This site asks a binder to cover exposed aromatic rings and nonpolar strand residues while accommodating the acidic and basic side chains scattered among them. It belongs to a MmcQ/YjbR family DNA-binding protein from the Terrabacteria group, and the binder is a helical miniprotein of 91 residues. The structures here come from modelling, and every effect on binding is predicted from them, with nothing measured.

Target sequence: MTFAQLRLLCLSLPEVEERETWGEATFRVREKIFLMGSPEGERVSVKASLDDQAGLIEMDPSTFAISAYTGRYGWVTVTLETVAPDLMHRLVTAAWKRTATKRAVAQYEAAATSSTPGAAPPSAGTSARSRAGAPRLRTPRSSR

Starting binder: SEERERIRREVSEAVSRYFLGLLIAKEEKGIAITEEEEEAELLGLSREAKNSIREELRRRGISRRTIREALELFAELFAERVREYRRRRRQ

Structure prediction before any mutation:
């Protein structure tokens, strides 16, 4: 995916602001950074957990790496060219959930329950791309 | 050369990225830190950044001379960024 696509994804989340700091793009909720990177760079760093960081790197070490310095707090560095867009969507959303207030997350999840099945099929990551299985999200045949 | 110019940009970006790491570390602690703790964080941050840059460039087969130049540039830009960070904090 491109940085421009990543920017739109981040800004689609509630209360997210983009702020340039020392030439780096930062995406923040309540002034706390959850994703950062150079708009012209190939890699970005995103907040995760130590467990998720380890799992991502074991799965695809060419795409995921321990973030320099912030890796001790569970941050993971992602190569945008090779990351699967659906996986990046989940990582960005999870990073936002770890950083946003409980109220903002509850509002996001409430809105997702009432209208989201038509917007994205977020649960396709573990199952085959087949439509034969029972719908995990009651997913409509929305948008491609 | 084009390679040396790319490395210079990478060093500049690393300085910025590591300073953003300082902001994140302060946020993760959730409270103000002492000047002594901040100084320790800055020293640790500088050391980790230099090691990361050295190992990355070594892995790419960059010459020892060019690596030394990259680390000297890092030290210069990092010191400049420390001074700017401290000025902003007073304001």
């Amino acid at each position: 995916m491109t940085f421009a696509q990543l920017r739109l994804l981040c800004l689609s989340l509630p209360e997210v602001e983009e702020r340039e700091t020392w030439g780096e793009a930062t995406f923040r909720v309540r002034e706390k950074i959850f994703l950062m990177g150079s708009p012209e760079g190939e890699r970005v760093s995103v907040k995760a957990s130590l467990d998720d960081q380890a799992g991502l790197i074991e799965m695809d070490p060419s795409t995921f790496a321990i973030s320099a310095y912030t890796g001790r707090y569970g941050w993971v560095t992602v190569t945008l060219e090779t990351v699967a867009p659906d996986l990046m969507h989940r990582l960005v959303t999870a990073a936002w959930k770890r950083t946003a207030t409980k109220r903002a997350v509850a509002q996001y999840e409430a809105a997702a329950t009432s209208s989201t099945p038509g917007a994205a099929p977020p649960s396709a990551g573990t199952s085959a791309r087949s439509r034969a299985g029972a719908p995990r999200l009651r997913t409509p045949r929305s948008s491609r | 050369s084009e390679e040396r110019e790319r490395i210079r940009r990478e060093v500049s970006e690393a300085v910025s990225r590591y300073f953003l790491g300082l902001l994140i570390a302060k946020e993760e602690k959730g409270i103000a830190i002492t000047e002594e703790e901040e100084e320790a964080e800055l020293l640790g941050l500088s050391r980790e950044a230099k090691n990361s840059i050295r190992e990355e460039l070594r892995r790419r087969g960059i010459s020892r001379r060019t690596i030394r130049e990259a680390l000297e540039l890092f030290a210069e830009l990092f010191a400049e960024r420390v001074r700017e960070y401290r000025r902003r904090r007073r304001q």

The binder's first helix lies across the target's strands and neighbouring loops. The second helix meets the target's Y69 loop, and the third reaches the target's W22. Mutation positions always refer to the binder, and each candidate is built on and compared with the template, meaning the best design so far.

The first candidate changes E to V at position 28 in the first helix, where the glutamate forms a salt bridge with the target's K47 and rests against its Y73. The mutation is predicted to be tolerated, and the template stays. Valine keeps the tyrosine contact but loses the salt bridge, and the binder's E27 loses a hydrogen bond to the backbone of the target's I33. The ion pair seems dispensable, perhaps because water competes for both charges.

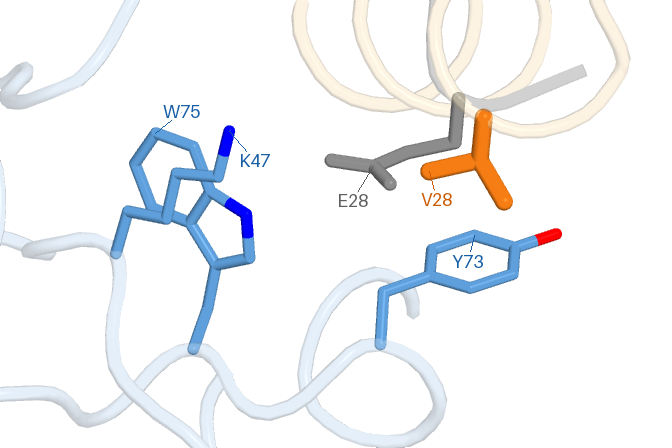
E to V at position 28 near the target's K47, Y73 and W75, with the old side chain gray, the new one orange and target residues blue. Only one of the repeated predictions is pictured each time, with dashes for its possible hydrogen bonds; a bond that most other predictions lack is treated as absent in the text.

Next come L to A at position 20 and E to D at position 48. The leucine sits among the target's T21, W22, E24, T26 and M36, while the glutamate, on the second helix, lies against the target's Y69 and pairs with its R72. Predicted binding is much weaker, and both mutations are dropped. The model cannot place this binder reliably. Shortening either side chain could withdraw it from its partners, but their effects cannot be separated.

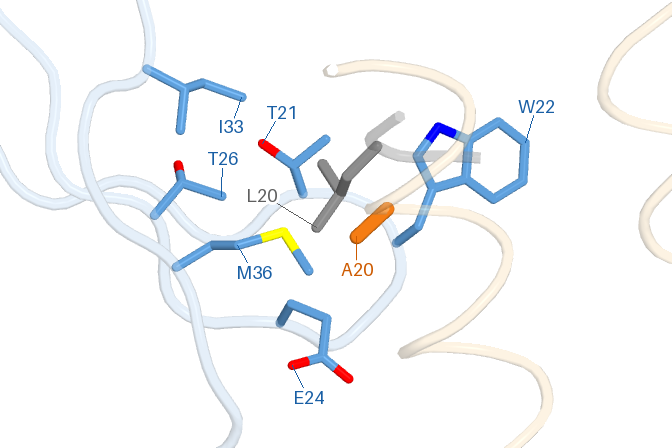
L to A at position 20, with the target's T21, W22, E24, T26, I33 and M36.

Another candidate combines G to L at position 21, E to L at position 41 and E to K at position 48. The glycine only grazes the target's Y69 and T70, E41 hydrogen bonds to that tyrosine, and E48 contacts the target's Y69 and R72. The set is predicted to be damaging and is discarded. With no dependable pose, the causes are guesses: leucine may crowd the space over the glycine, a hydrogen bond is sacrificed at 41, and lysine could repel the target's arginine.

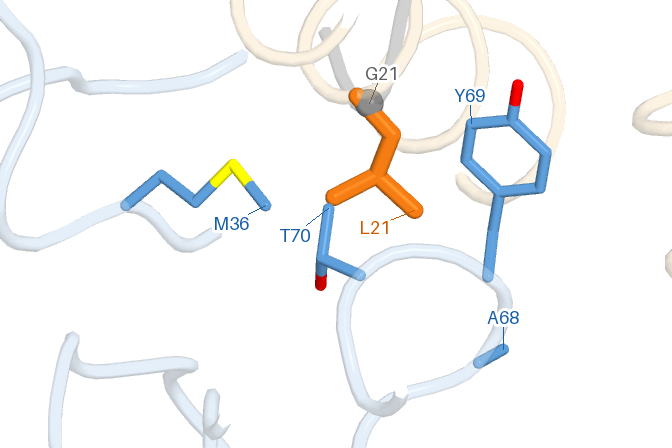
G to L at position 21, overlaid on the earlier design's pose, with the target's M36, A68, Y69 and T70.

E to F at position 48, made alone, replaces that same neighbour of the target's Y69 and R72 with an aromatic ring. Predicted binding is about the same, so the glutamate stays. Phenylalanine lies against the target's A68 and Y69, and this nonpolar contact may offset the missing salt bridge.

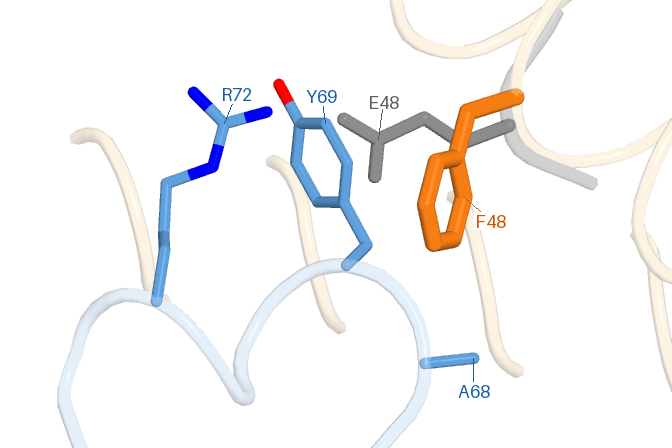
E to F at position 48, beside the target's A68, Y69 and R72.

Now take L to F at position 20, E to R at position 28 and E to V at position 84. The leucine is nestled between the target's W22, M36 and nearby strand residues, E28 pairs with the target's K47, and E84 on the third helix just brushes the target's W22. This combination is predicted to be severely damaging, and none of it is kept. No trustworthy arrangement emerges. Phenylalanine could be too bulky and arginine could repel the lysine, though no single mutation can be blamed.

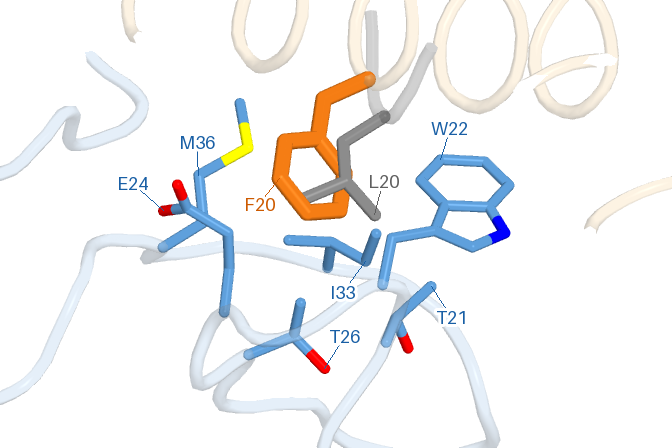
L to F at position 20, among the target's T21, W22, E24, T26, I33 and M36.

E to Q at position 28 removes the charge from the partner of the target's K47 and Y73 while preserving its size. It is predicted to be tolerated, leaving the template as it was. Glutamine makes only glancing contact with the target's K47, Y73 and W75. As with valine, the result suggests that a negative charge adds little here.

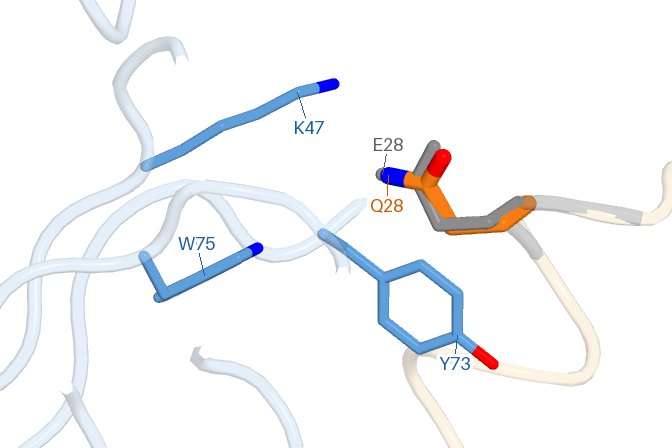
E to Q at position 28, facing the target's K47, Y73 and W75.

The following candidate has L to I at position 20, the residue surrounded by the target's T21, W22, E24, T26 and M36. Predicted binding is stronger, and this becomes the template. Isoleucine touches the same residues, so the contacts alone do not explain the gain. It has leucine's volume but branches closer to the backbone, which may fit this surface more snugly.

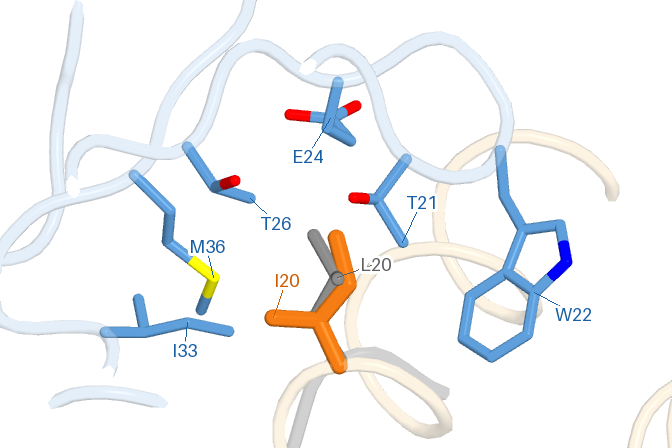
L to I at position 20, with the target's T21, W22, E24, T26, I33 and M36.

Further along the first helix is E to Q at position 27. The glutamate lies against the target's K32 and hydrogen bonds to the backbone of its I33. The mutation is predicted to be advantageous and is carried forward. Glutamine keeps both interactions and also settles against the target's I33. An amide can both donate and accept hydrogen bonds and is cheaper to strip of water than a carboxylate, which plausibly suits an exposed stretch of strand backbone.

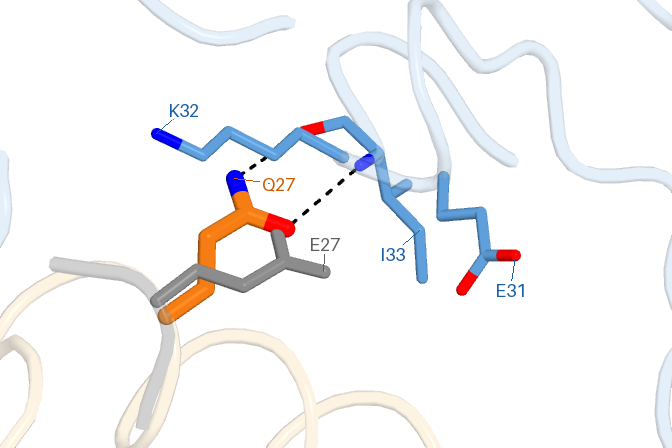
E to Q at position 27, next to the target's E31, K32 and I33.

On the second helix, L to Q at position 45 alters a residue resting on the target's Y69. Predicted binding is weaker, so leucine remains. Glutamine still reaches the ring, but the binder's E41 loses its hydrogen bonds to that tyrosine, and the binder's Y18 leaves the target's A68. A nonpolar side chain here probably helps seat the loop against both helices.

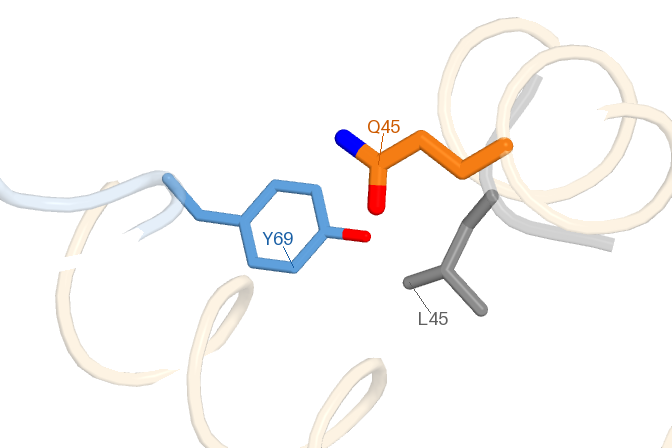
L to Q at position 45 beside the target's Y69, with the old binder superimposed on the new pose.

E to S at position 41 shortens a residue that, in this template, makes backbone and side-chain hydrogen bonds with the target's Y69. The prediction is essentially unchanged, and serine is not adopted. It keeps only a faint contact with the tyrosine. Those hydrogen bonds therefore seem to contribute little, and their loss is unlikely to be the whole explanation for the result with glutamine at 45.

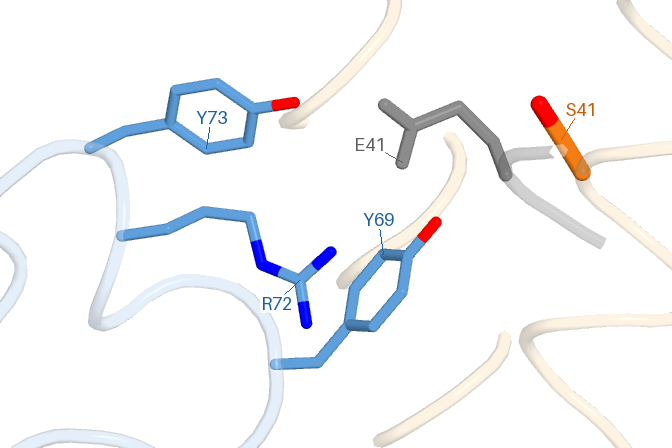
E to S at position 41, near the target's Y69, R72 and Y73.

Back on the first helix, R to V at position 17 replaces a long, charged side chain lying against the target's E24 and M36. This is predicted to be advantageous, and valine joins the template. It touches the same partners, while the binder's E41 loses its backbone hydrogen bond to the target's Y69. Arginine had no salt bridge here, so a compact nonpolar group may provide similar packing without confining a flexible, charged chain.

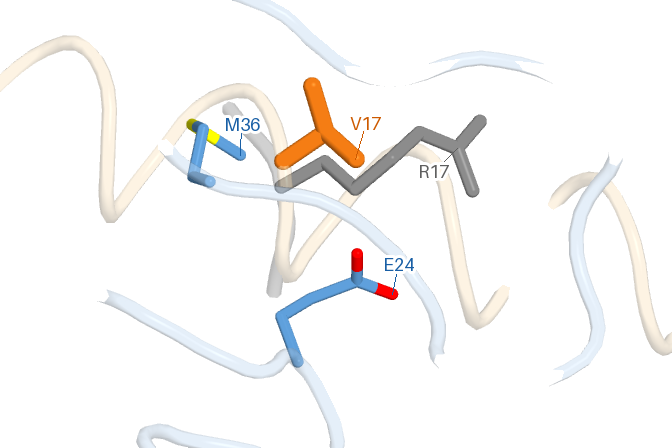
R to V at position 17, with the target's E24 and M36.

Then comes L to P at position 45, again at the leucine covering the target's Y69. Predicted binding is far weaker, and the mutation is rejected. Proline makes no consistent contact with the target. The hydrogen bond from the binder's E41 to the target's Y69 disappears, as does the salt bridge from the binder's E48 to the target's R72. Besides giving up leucine's packing, proline lacks a backbone NH and probably distorts the helix.

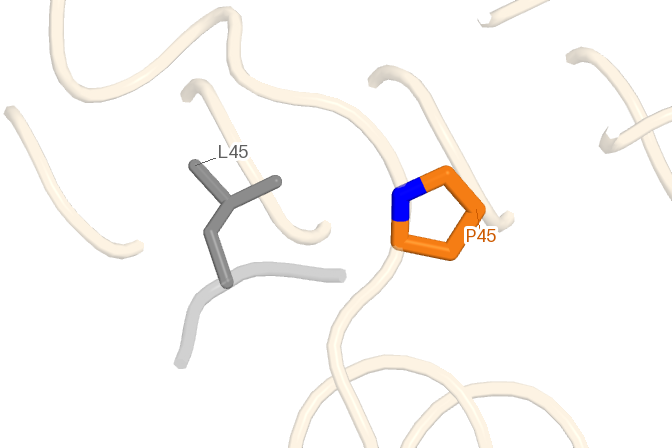
L to P at position 45, with the old binder superimposed on the new pose.

The next candidate pairs E to R at position 13 with F to M at position 19. The glutamate sits near the like-charged E24 of the target, and the phenylalanine leans on the target's W22. Together they give stronger predicted binding and both enter the template. Arginine forms a salt bridge with the target's E24 and reaches its S38, while methionine keeps the tryptophan contact. The binder's E48 loses its salt bridge to the target's R72. Turning repulsion into attraction is an appealing explanation, but methionine may contribute too.

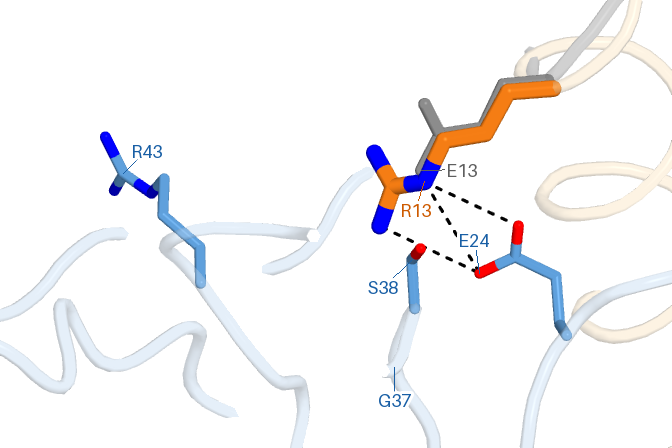
E to R at position 13, with the target's E24, G37, S38 and R43.

I to G at position 20 removes the side chain lodged among the target's T21, W22, E24, T26 and M36. It is predicted to be highly damaging, so isoleucine stays. Glycine scarcely reaches the target's W22 and M36. The binder's S16 gains contact with the target's E24, but its R13 no longer lies snugly against that residue, and its V17 loses both E24 and M36 of the target. An unfilled space and a more flexible helix are the likely causes.

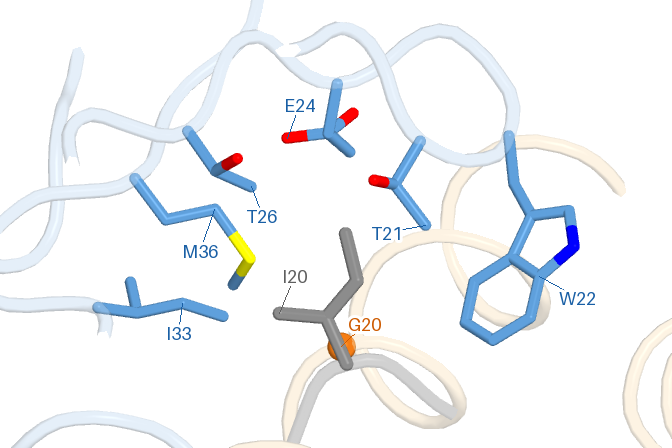
I to G at position 20, among the target's T21, W22, E24, T26, I33 and M36.

R to L at position 13 replaces the arginine that pairs with the target's E24 and touches its S38. The change is predicted to be tolerated, and the template keeps arginine. Leucine still lies against the target's E24, though the binder's V17 slips away from the target's E24 and M36. The salt bridge thus appears optional. If position 13 helped earlier, removing the negative charge may have mattered more than adding a positive one.

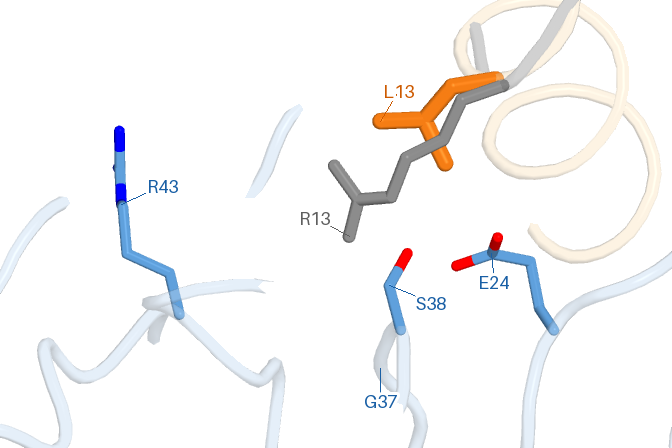
R to L at position 13, near the target's E24, G37, S38 and R43.

One candidate brings together Y to A at position 18, A to I at position 25 and E to H at position 28. The tyrosine contacts the target's A68 and Y69, and the alanine touches the target's Y73. The glutamate also touches that ring, pairs with the target's K47 and, in this template, hydrogen bonds to the target's W75. Predicted binding is stronger, and all three are kept.

A18 retains contact with the target's Y69, which the binder's V17 and A49 now also reach, although the hydrogen bond from the binder's E41 is lost. I25 and H28 lie against the target's Y73, and histidine preserves the hydrogen bond to its W75 without the salt bridge. Less bulk at 18 may let the target's Y69 settle between the helices, while the other mutations may cover its Y73 better. The credit belongs to the group.

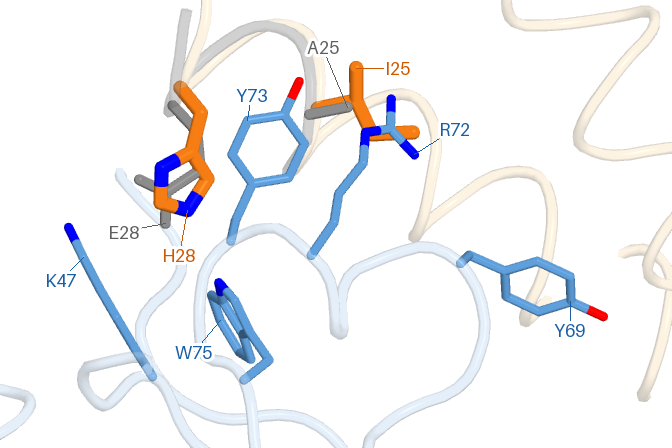
E to H at position 28 and A to I at position 25, with the target's K47, Y69, R72, Y73 and W75.

S to I at position 52 changes a second-helix residue with no persistent target contact. Predicted binding hardly moves, so serine is retained. Isoleucine reaches the target's Y69, and the binder's H28 gains packing against the target's W75. Extra contact at the rim of an already covered ring apparently adds little.

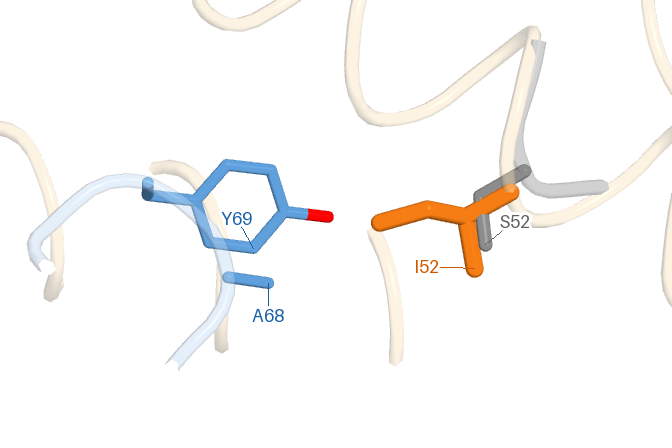
S to I at position 52, beside the target's A68 and Y69.

The best design overall is the template carrying R13, V17, A18, M19, I20, I25, Q27 and H28. Its predicted binding is much stronger than that of the starting binder, and its interface is modelled with confidence.

Final binder: SEERERIRREVSRAVSVAMIGLLIIKQHKGIAITEEEEEAELLGLSREAKNSIREELRRRGISRRTIREALELFAELFAERVREYRRRRRQ

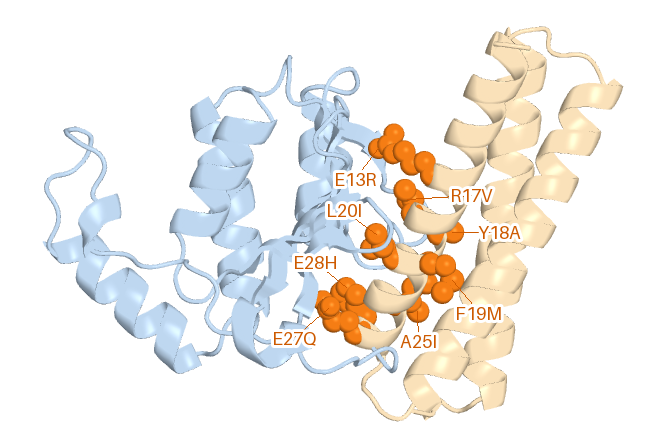
The whole final complex, with the target pale blue, the binder pale orange and side chains that differ from the start shown as orange spheres.

For this target, the predictions favor a well-fitted nonpolar face on the first helix. Position 20 is central, with isoleucine preferred to leucine beside the target's W22 and M36. Valine suits position 17, and glutamine suits position 27 against the backbone of the target's I33. The binder's M19, L23 and I24 extend the modelled face, though none is tested alone. On the second helix, leucine at 45 is favored against the target's Y69. Small A18 with larger I25 and H28 is favored as a set around the target's Y69 and Y73, as is the pairing of R13 with M19.

The predictions argue against glycine at 20 and against glutamine or proline at 45. Alanine or phenylalanine at 20, leucine at 21, and positive charges at 28 or 48 are suspect, but appear only in combinations. An acidic residue at 13, facing the target's E24, is probably best avoided too. The salt bridges from 13, 28 and 48 and the hydrogen bonds from 41 can each be given up at little predicted cost, so close nonpolar packing deserves priority over them.